# Side-chain swaps in a minibinder against a Streptomyces HNH protein

The target was an HNH endonuclease signature motif containing protein from Streptomyces.

Target sequence: MAAKICKKDGCESPVRRNRNGVGMGYCEAHFNPALKADARVRHTSICKDSDCSAPVQRNKNGQSMGYCKEHWIIHTNAAPLRPLGSRYTTTDGYVMVKVDRRKSVGEHRVVMEQHLGRPLLKGETVHHINGVRDDNRLENLELWYSPQPSGQRVEDLLQYAVTTHRAALEALLKGVPDESEPAA

Starting binder sequence: NDDYYYLDPDYLAEVFSDNLDASEEEIRAAYQQYKKDYHLKDSPELEEEFVQLAKFIIKLFKQ

Predicted complex (target, then binder):
């Protein structure tokens, strides 16, 4: 539970919230003292790594992040996170697979991408046919397309079909009755 | 995208640069807001990774 009241002794002001609405622990009057107390973060102009003289990255408020861009990436990548390939289930039933150090992807997408031999395109989603979200056998998965934005142009839909599903489209067109040969 | 989870160290750096003495309770509250901001599905494993990365980021600022 996030603190409602500033952590400074004797202060009863409400906590400051950042641009994402997350409580900062201190009110507007006191949030800077906690930051300023760590001068290595706020006042350092060069990267903290030994033998590095590159300028530090600064956040959008101009505050030092302590490291240059390259060393920030190296150090944040060293965090002891769960290994690649780790699986877990979300509270609403989806199985997720860790595919990158900081990225997990739904197993249903991984299975479909392996089947298609390509990454999913923007607007493509994977549906569980029986509604069981951890049943990721290929026969229970179906590729869906959800146009974005709403009101997709007909030209874009046709281009998607031609470029992405040509063989399926051609098979469908071969099944269309010729108007000169009446159906039986 | 409902099918993805990301741990964004720059987001955590902005959140905790103003609160380097954040308690674990405050870090877990930040996770709840992070889920909302990025439209993430909940799981204990995601929360614990968020907590681990947050503590790691705070340590980087302090050292």
């Amino acid at each position: 539970m996030a603190a409602k009241i500033c952590k400074k002794d004797g202060c009863e002001s409400p906590v400051r919230r950042n641009r994402n609405g997350v409580g900062m622990g201190y009110c507007e009057a006191h949030f800077n003292p906690a930051l300023k107390a760590d001068a290595r973060v706020r006042h350092t102009s060069i990267c903290k790594d030994s033998d590095c003289s590159a300028p530090v990255q600064r956040n959008k408020n101009g505050q030092s992040m302590g490291y240059c861009k390259e060393h920030w990436i190296i150090h944040t990548n060293a965090a002891p996170l769960r290994p690649l390939g780790s699986r877990y289930t979300t509270t609403d039933g989806y199985v997720m697979v860790k595919v990158d150090r900081r990225k997990s992807v739904g197993e249903h997408r991984v299975v479909m991408e392996q089947h298609l031999g390509r990454p999913l395109l923007k607007g493509e989603t994977v549906h569980h046919i029986n509604g069981v979200r951890d049943d990721n056998r290929l026969e229970n998965l179906e590729l869906w397309y959800s146009p974005q934005p709403s009101g997709q142009r007909v030209e874009d839909l046709l281009q998607y079909a031609v470029t992405t599903h040509r063989a399926a489209l051609e098979a469908l067109l071969k099944g269309v009755p010729d108007e000169s040969e009446p159906a039986a | 995208n409902d099918d993805y989870y990301y741990l964004d160290p720059d987001y955590l750096a902005e959140v905790f640069s103003d609160n380097l003495d954040a308690s674990e309770e405050e870090i877990r509250a930040a996770y709840q807001q992070y889920k909302k901001d990025y439209h993430l599905k909940d799981s204990p494993e995601l929360e614990e990774e968020f907590v681990q990365l947050a503590k790691f980021i705070i340590k980087l600022f302090k050292q």

All structures and binding outcomes described here were computed predictions, not measurements.

## Gln63Ile

Gln63Ile left predicted binding about the same as in the starting design, which remained the reference (the best design so far). The binder's terminal glutamine had hydrogen-bonded to target Tyr67 and, through its backbone, to Lys48. Isoleucine only grazed both, suggesting that these bonds contributed little.

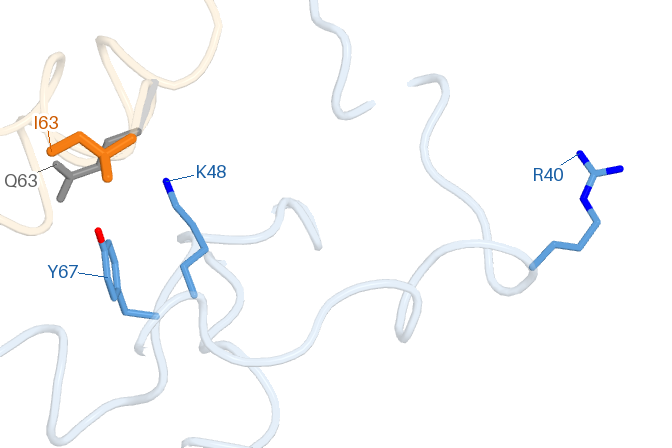
Gln63Ile near target Arg40, Lys48 and Tyr67, with the old side chain gray, the new one orange and target residues blue. The close-ups each come from a single predicted structure, whose polar contacts are dashed; the description keeps to bonds found in a majority of the models.

## Asp37Asn

Predicted binding was essentially unchanged by Asp37Asn, and the swap was not kept. The aspartate, in the binder's second helix, had rested against target Asn20, whereas asparagine made no stable contact. Neither that contact nor the charge appeared important.

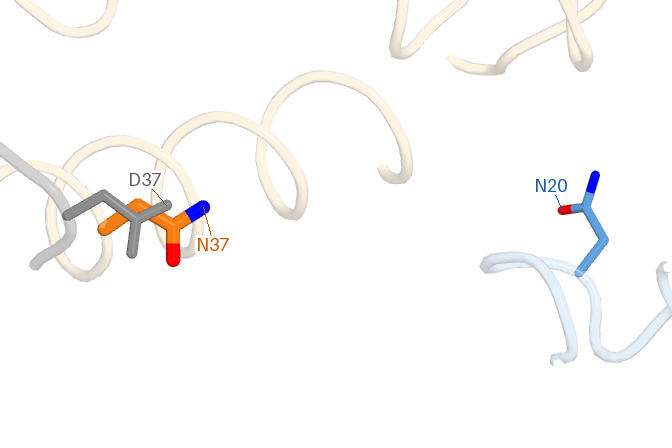
Asp37Asn beside target Asn20.

## Asp2Glu + Glu14Asp + Ala29Asp

Asp2Glu + Glu14Asp + Ala29Asp made no clear difference to predicted binding, so the reference stood. Binder position 2 had no lasting target contact either way. In the first helix, Asp14 stayed against target Lys60 and added a hydrogen bond to its backbone. In the second, Asp29 traded packing on target Met1 and Ala2 for a salt bridge with Lys4. The loss of binder Asp18's salt bridge to target Arg16 may have offset these gains.

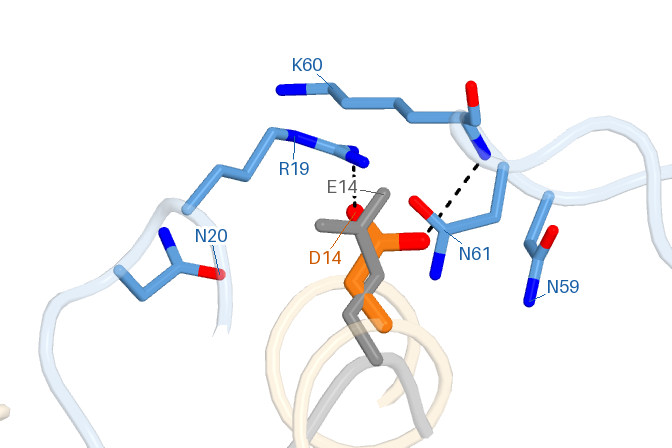
Glu14Asp near target Asn59, Lys60 and Asn61.

## Glu14Asp + Phe56Asp + Phe61Leu

With Glu14Asp + Phe56Asp + Phe61Leu, predicted binding was much weaker, and the binder could not be placed reliably. In the reference's third helix, Phe56 had covered target Ala78, Ala79 and Pro80, and Phe61 had touched Met65. Glu14Asp had been tolerated in the preceding variant, pointing toward the other swaps. A carboxylate would suit the nonpolar alanine and proline patch poorly, although Phe61Leu could also have contributed.

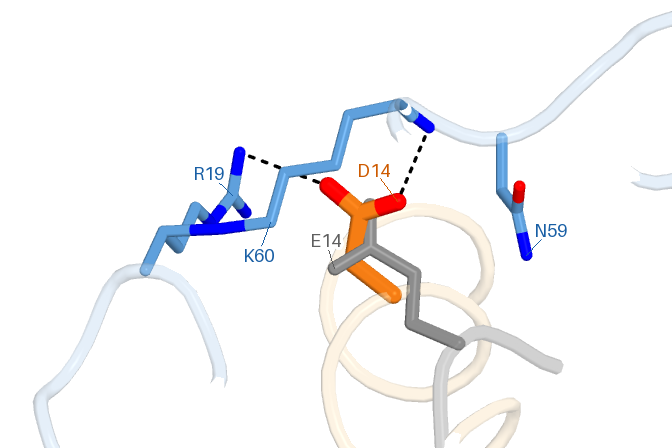
Glu14Asp near target Arg19, Asn59 and Lys60.

## Phe61Met

Phe61Met gave stronger predicted binding and became the reference. Phenylalanine had lain against target Met65, while methionine reached Trp72. Its flexible, nonpolar side chain may have fitted the indole ring better. Contacts also shifted elsewhere, with binder Val15 meeting target Asn18 and Asn20, so the benefit may not have been purely local.

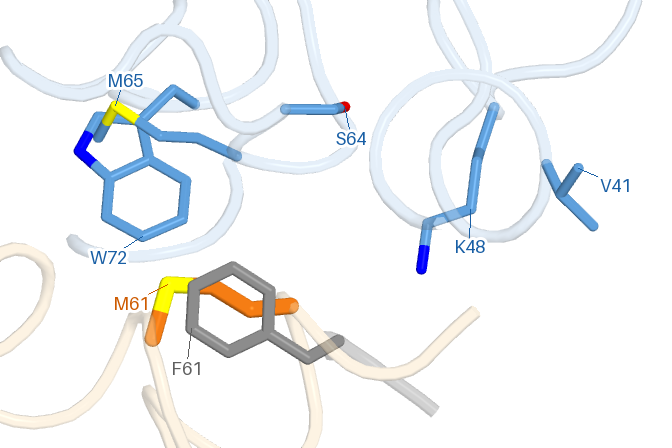
Phe61Met near target Met65 and Trp72.

## Asp3Glu + Phe56Glu

Predicted binding became much weaker with Asp3Glu + Phe56Glu. The longer Glu3 kept the backbone hydrogen bond to target Gly106 but lost aspartate's salt bridge to Arg109 and hydrogen bond to His108. Glu56 touched only Ala79 of the patch that phenylalanine had covered. Either loss could have mattered, and the variant was discarded.

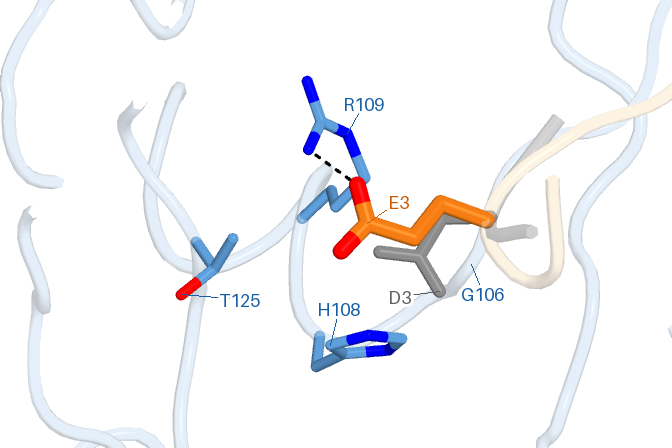
Asp3Glu near target Gly106, His108 and Arg109.

## Glu49Asp

Glu49Asp weakened predicted binding and was dropped. From the binder's third helix, glutamate had packed against target Leu81 and Arg82, hydrogen-bonded to the Arg82 backbone and formed a salt bridge with Lys98. Aspartate paired with both Arg82 and Lys98 but lost the packing and the backbone bond. The site therefore seemed to need glutamate's reach, since charge alone did not suffice.

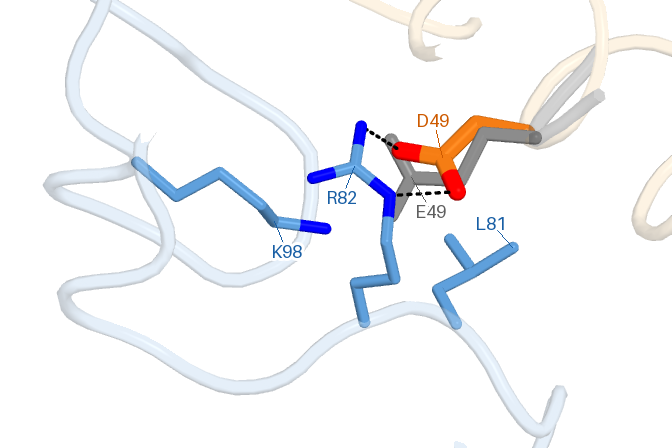
Glu49Asp among target Leu81, Arg82 and Lys98.

## Glu25Trp + Glu45Lys + Glu49Gln

Glu25Trp + Glu45Lys + Glu49Gln produced far weaker predicted binding and no trustworthy model of the complex. Binder Glu25 had hydrogen-bonded to the backbone of target Met1 and Ala2, and Glu45 had lain against Arg82 and Tyr88. Reversing the charge at position 45 while neutralizing position 49 probably suited the basic Arg82 and Lys98 poorly, but no swap was isolated.

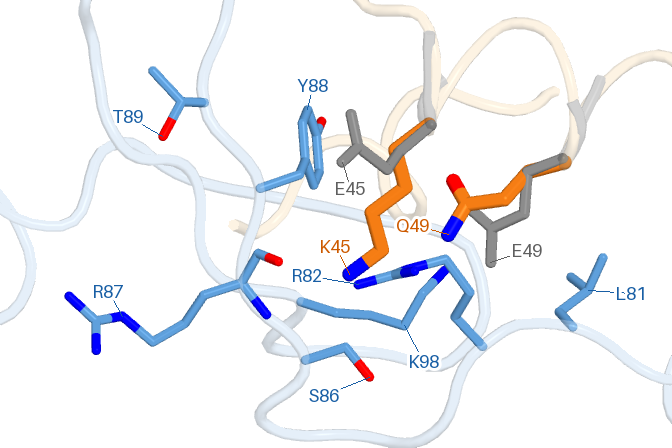
Glu49Gln and Glu45Lys near target Arg82, Tyr88 and Lys98, with the variant laid onto the reference's pose.

## Val15Leu + Phe56Arg

The Val15Leu + Phe56Arg variant was predicted to bind much more weakly and was set aside. Leu15 preserved valine's contacts with target Asn18 and Asn20. Arg56 hydrogen-bonded to the backbone of target His75 and still touched Ala79, but gave up Ala78 and Pro80. Lost nonpolar coverage was the likelier cause, consistent with the acidic replacements of Phe56, though none was tested alone.

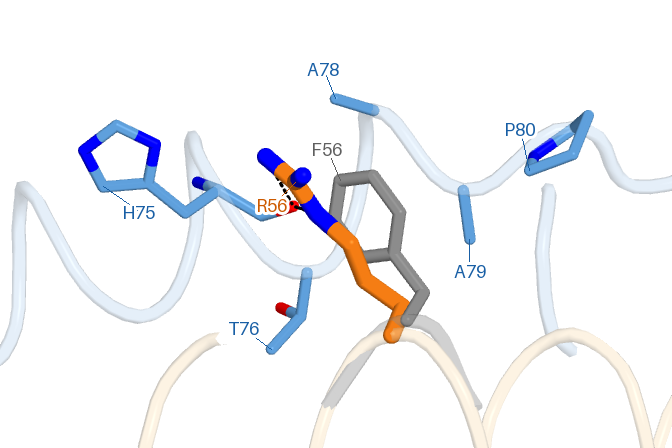
Phe56Arg near target His75, Ala78, Ala79 and Pro80.

## Leu60Val

Weaker predicted binding followed Leu60Val, which was not retained. Near the end of the binder's third helix, leucine had nestled among target Tyr67, Trp72, His75 and Thr76. Valine lost both Thr76 and the backbone hydrogen bond to Lys48, and was probably too short to fill this largely aromatic site.

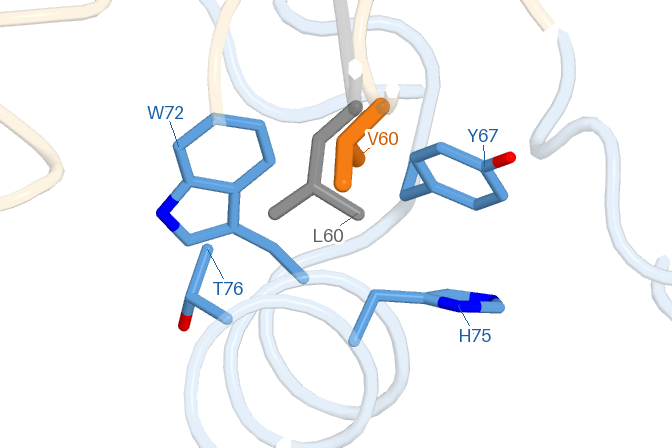
Leu60Val among target Tyr67, Trp72, His75 and Thr76.

## Tyr4Asn + Ser23Pro + Leu60His

Tyr4Asn + Ser23Pro + Leu60His left predicted binding far weaker than the reference's. On the binder's strand, Tyr4 had packed against target Lys103, Val105 and Arg109 and hydrogen-bonded to Arg109, whereas asparagine only brushed the target strand. The more polar His60 lost target Trp72 and Thr76. Binder position 23 hardly touched the target with either residue. Reduced packing at positions 4 and 60 was a plausible cause, although proline could have altered its loop.

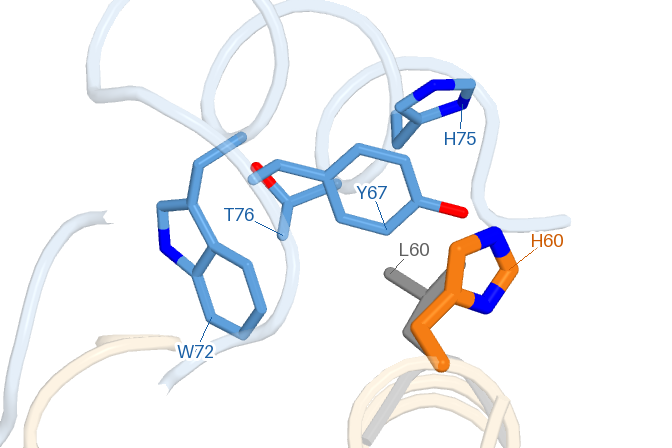
Leu60His among target Tyr67, Trp72, His75 and Thr76.

## Asp2Glu + Tyr5Val

Predicted binding was stronger with Asp2Glu + Tyr5Val, and both swaps entered the reference. Glu2 again made no stable contact. Val5 kept the backbone hydrogen bond to target Ser104 but shed tyrosine's packing on Ser104 and Tyr88, while binder Leu46 gained contact with Tyr88. Valine's preference for strands may have helped, but the contacts did not clearly explain the gain, and Tyr5Val was not tested alone.

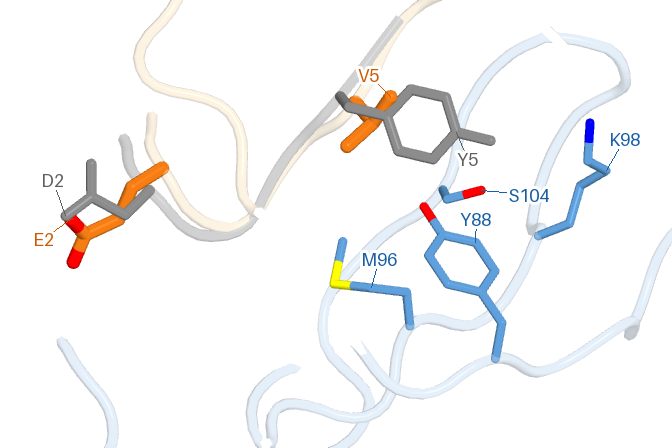
Tyr5Val and Asp2Glu, with target Tyr88, Met96, Lys98 and Ser104.

## Ser17Gly + Asp18Gly + Leu53Tyr

Ser17Gly + Asp18Gly + Leu53Tyr strengthened predicted binding further and was carried forward as the reference. At the end of the binder's first helix, Gly17 gave up hydrogen bonds to target Arg40 and Asn59. Gly18 exchanged contacts with target Met24, Phe31 and Asn61 for a backbone hydrogen bond to Gln63.

In the third helix, Leu53 had touched only target Leu81. Tyrosine also reached Ala79 and Arg102 and hydrogen-bonded to the Thr76 backbone. A broad ring with a polar tip seemed well suited there. However, the glycines may also have let the first helix settle, since binder Ala13 gained contacts with target Asn59 and Met65.

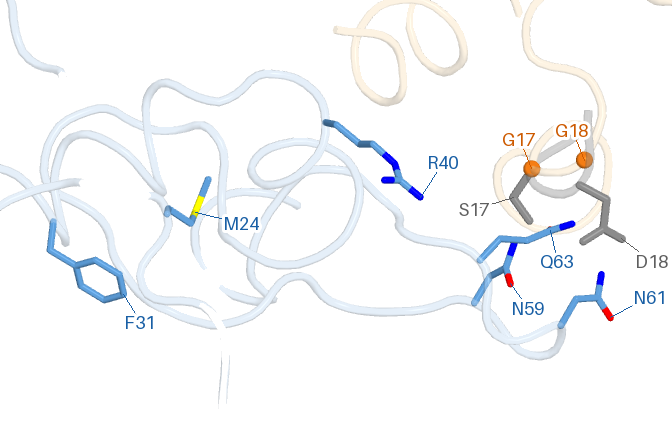
Asp18Gly and Ser17Gly near target Met24, Phe31, Arg40, Asn59, Asn61 and Gln63.

## Glu45Asp

Glu45Asp had little effect on predicted binding and was not adopted. Aspartate kept glutamate's packing on target Tyr88 and added a salt bridge with Arg82. Unlike binder position 49, this position apparently accepted either acid.

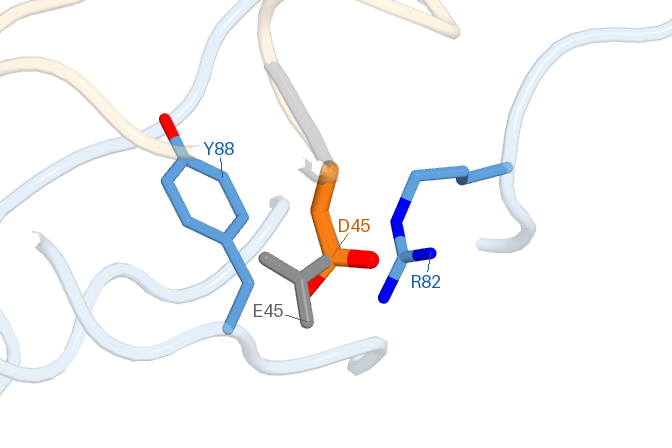
Glu45Asp near target Arg82 and Tyr88, with the old binder laid onto the new pose.

## Glu14Val

After Glu14Val, predicted binding stayed level, and the reference was retained. Valine lost the salt bridge to target Lys60 but packed against Asn59 and Lys60. The charge pair was apparently dispensable, or the added packing compensated for it.

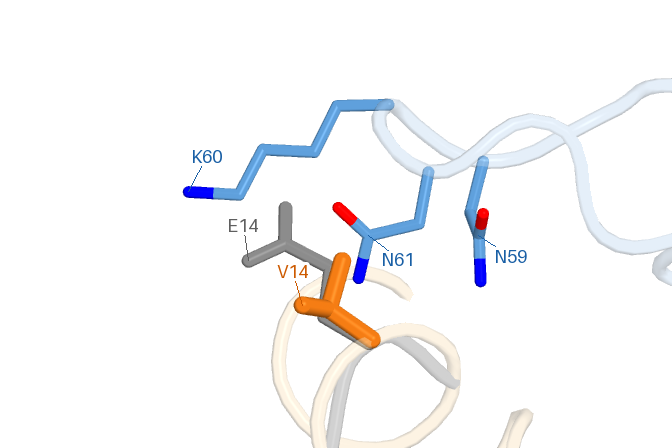
Glu14Val near target Asn59, Lys60 and Asn61.

## Final design and interface preferences

The best design carried Asp2Glu + Tyr5Val + Ser17Gly + Asp18Gly + Leu53Tyr + Phe61Met. Its predicted binding was far stronger than the starting design's, and its interface was modelled with confidence.

Final binder sequence: NEDYVYLDPDYLAEVFGGNLDASEEEIRAAYQQYKKDYHLKDSPELEEEFVQYAKFIIKLMKQ

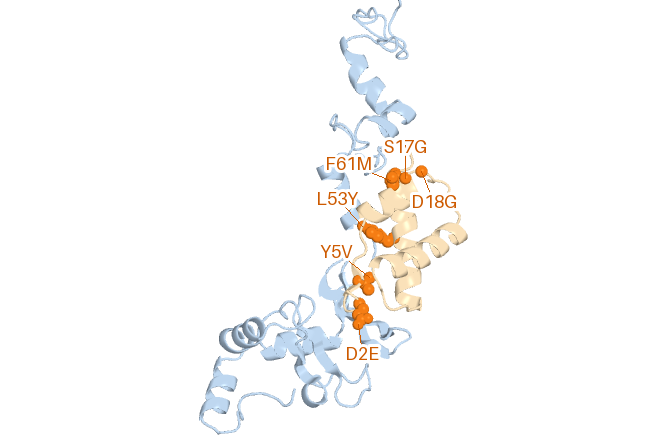
The final complex, with the target pale blue, the binder pale orange and side chains that differ from the start as orange spheres.

The predictions favored a binder whose residues 3 to 7 paired backbone to backbone with target Gly106, Ser104 and Arg102, with Tyr4 lying over Lys103 and Val105 and valine fitting at position 5. Along the third helix, they favored a long acid, Glu49, at target Arg82 and Lys98, and a ring, Phe56, over Ala79 and Pro80. Nonpolar Leu60 and Met61 suited the surface around target Trp72. Binder Tyr53, spanning target Thr76, Ala79, Leu81 and Arg102, was favored together with glycines at 17 and 18.

Binder positions 2, 14, 29, 37 and 63 tolerated the swaps seen in the neutral variants, as did position 45 when it stayed acidic, and extra salt bridges alone brought no clear predicted gain. The predictions argued most directly against shortening binder Glu49 or Leu60. On the evidence of combined swaps only, they also disfavored a charge at 56, histidine at 60, a small polar residue at 4 and loss of the acids at 45 and 49.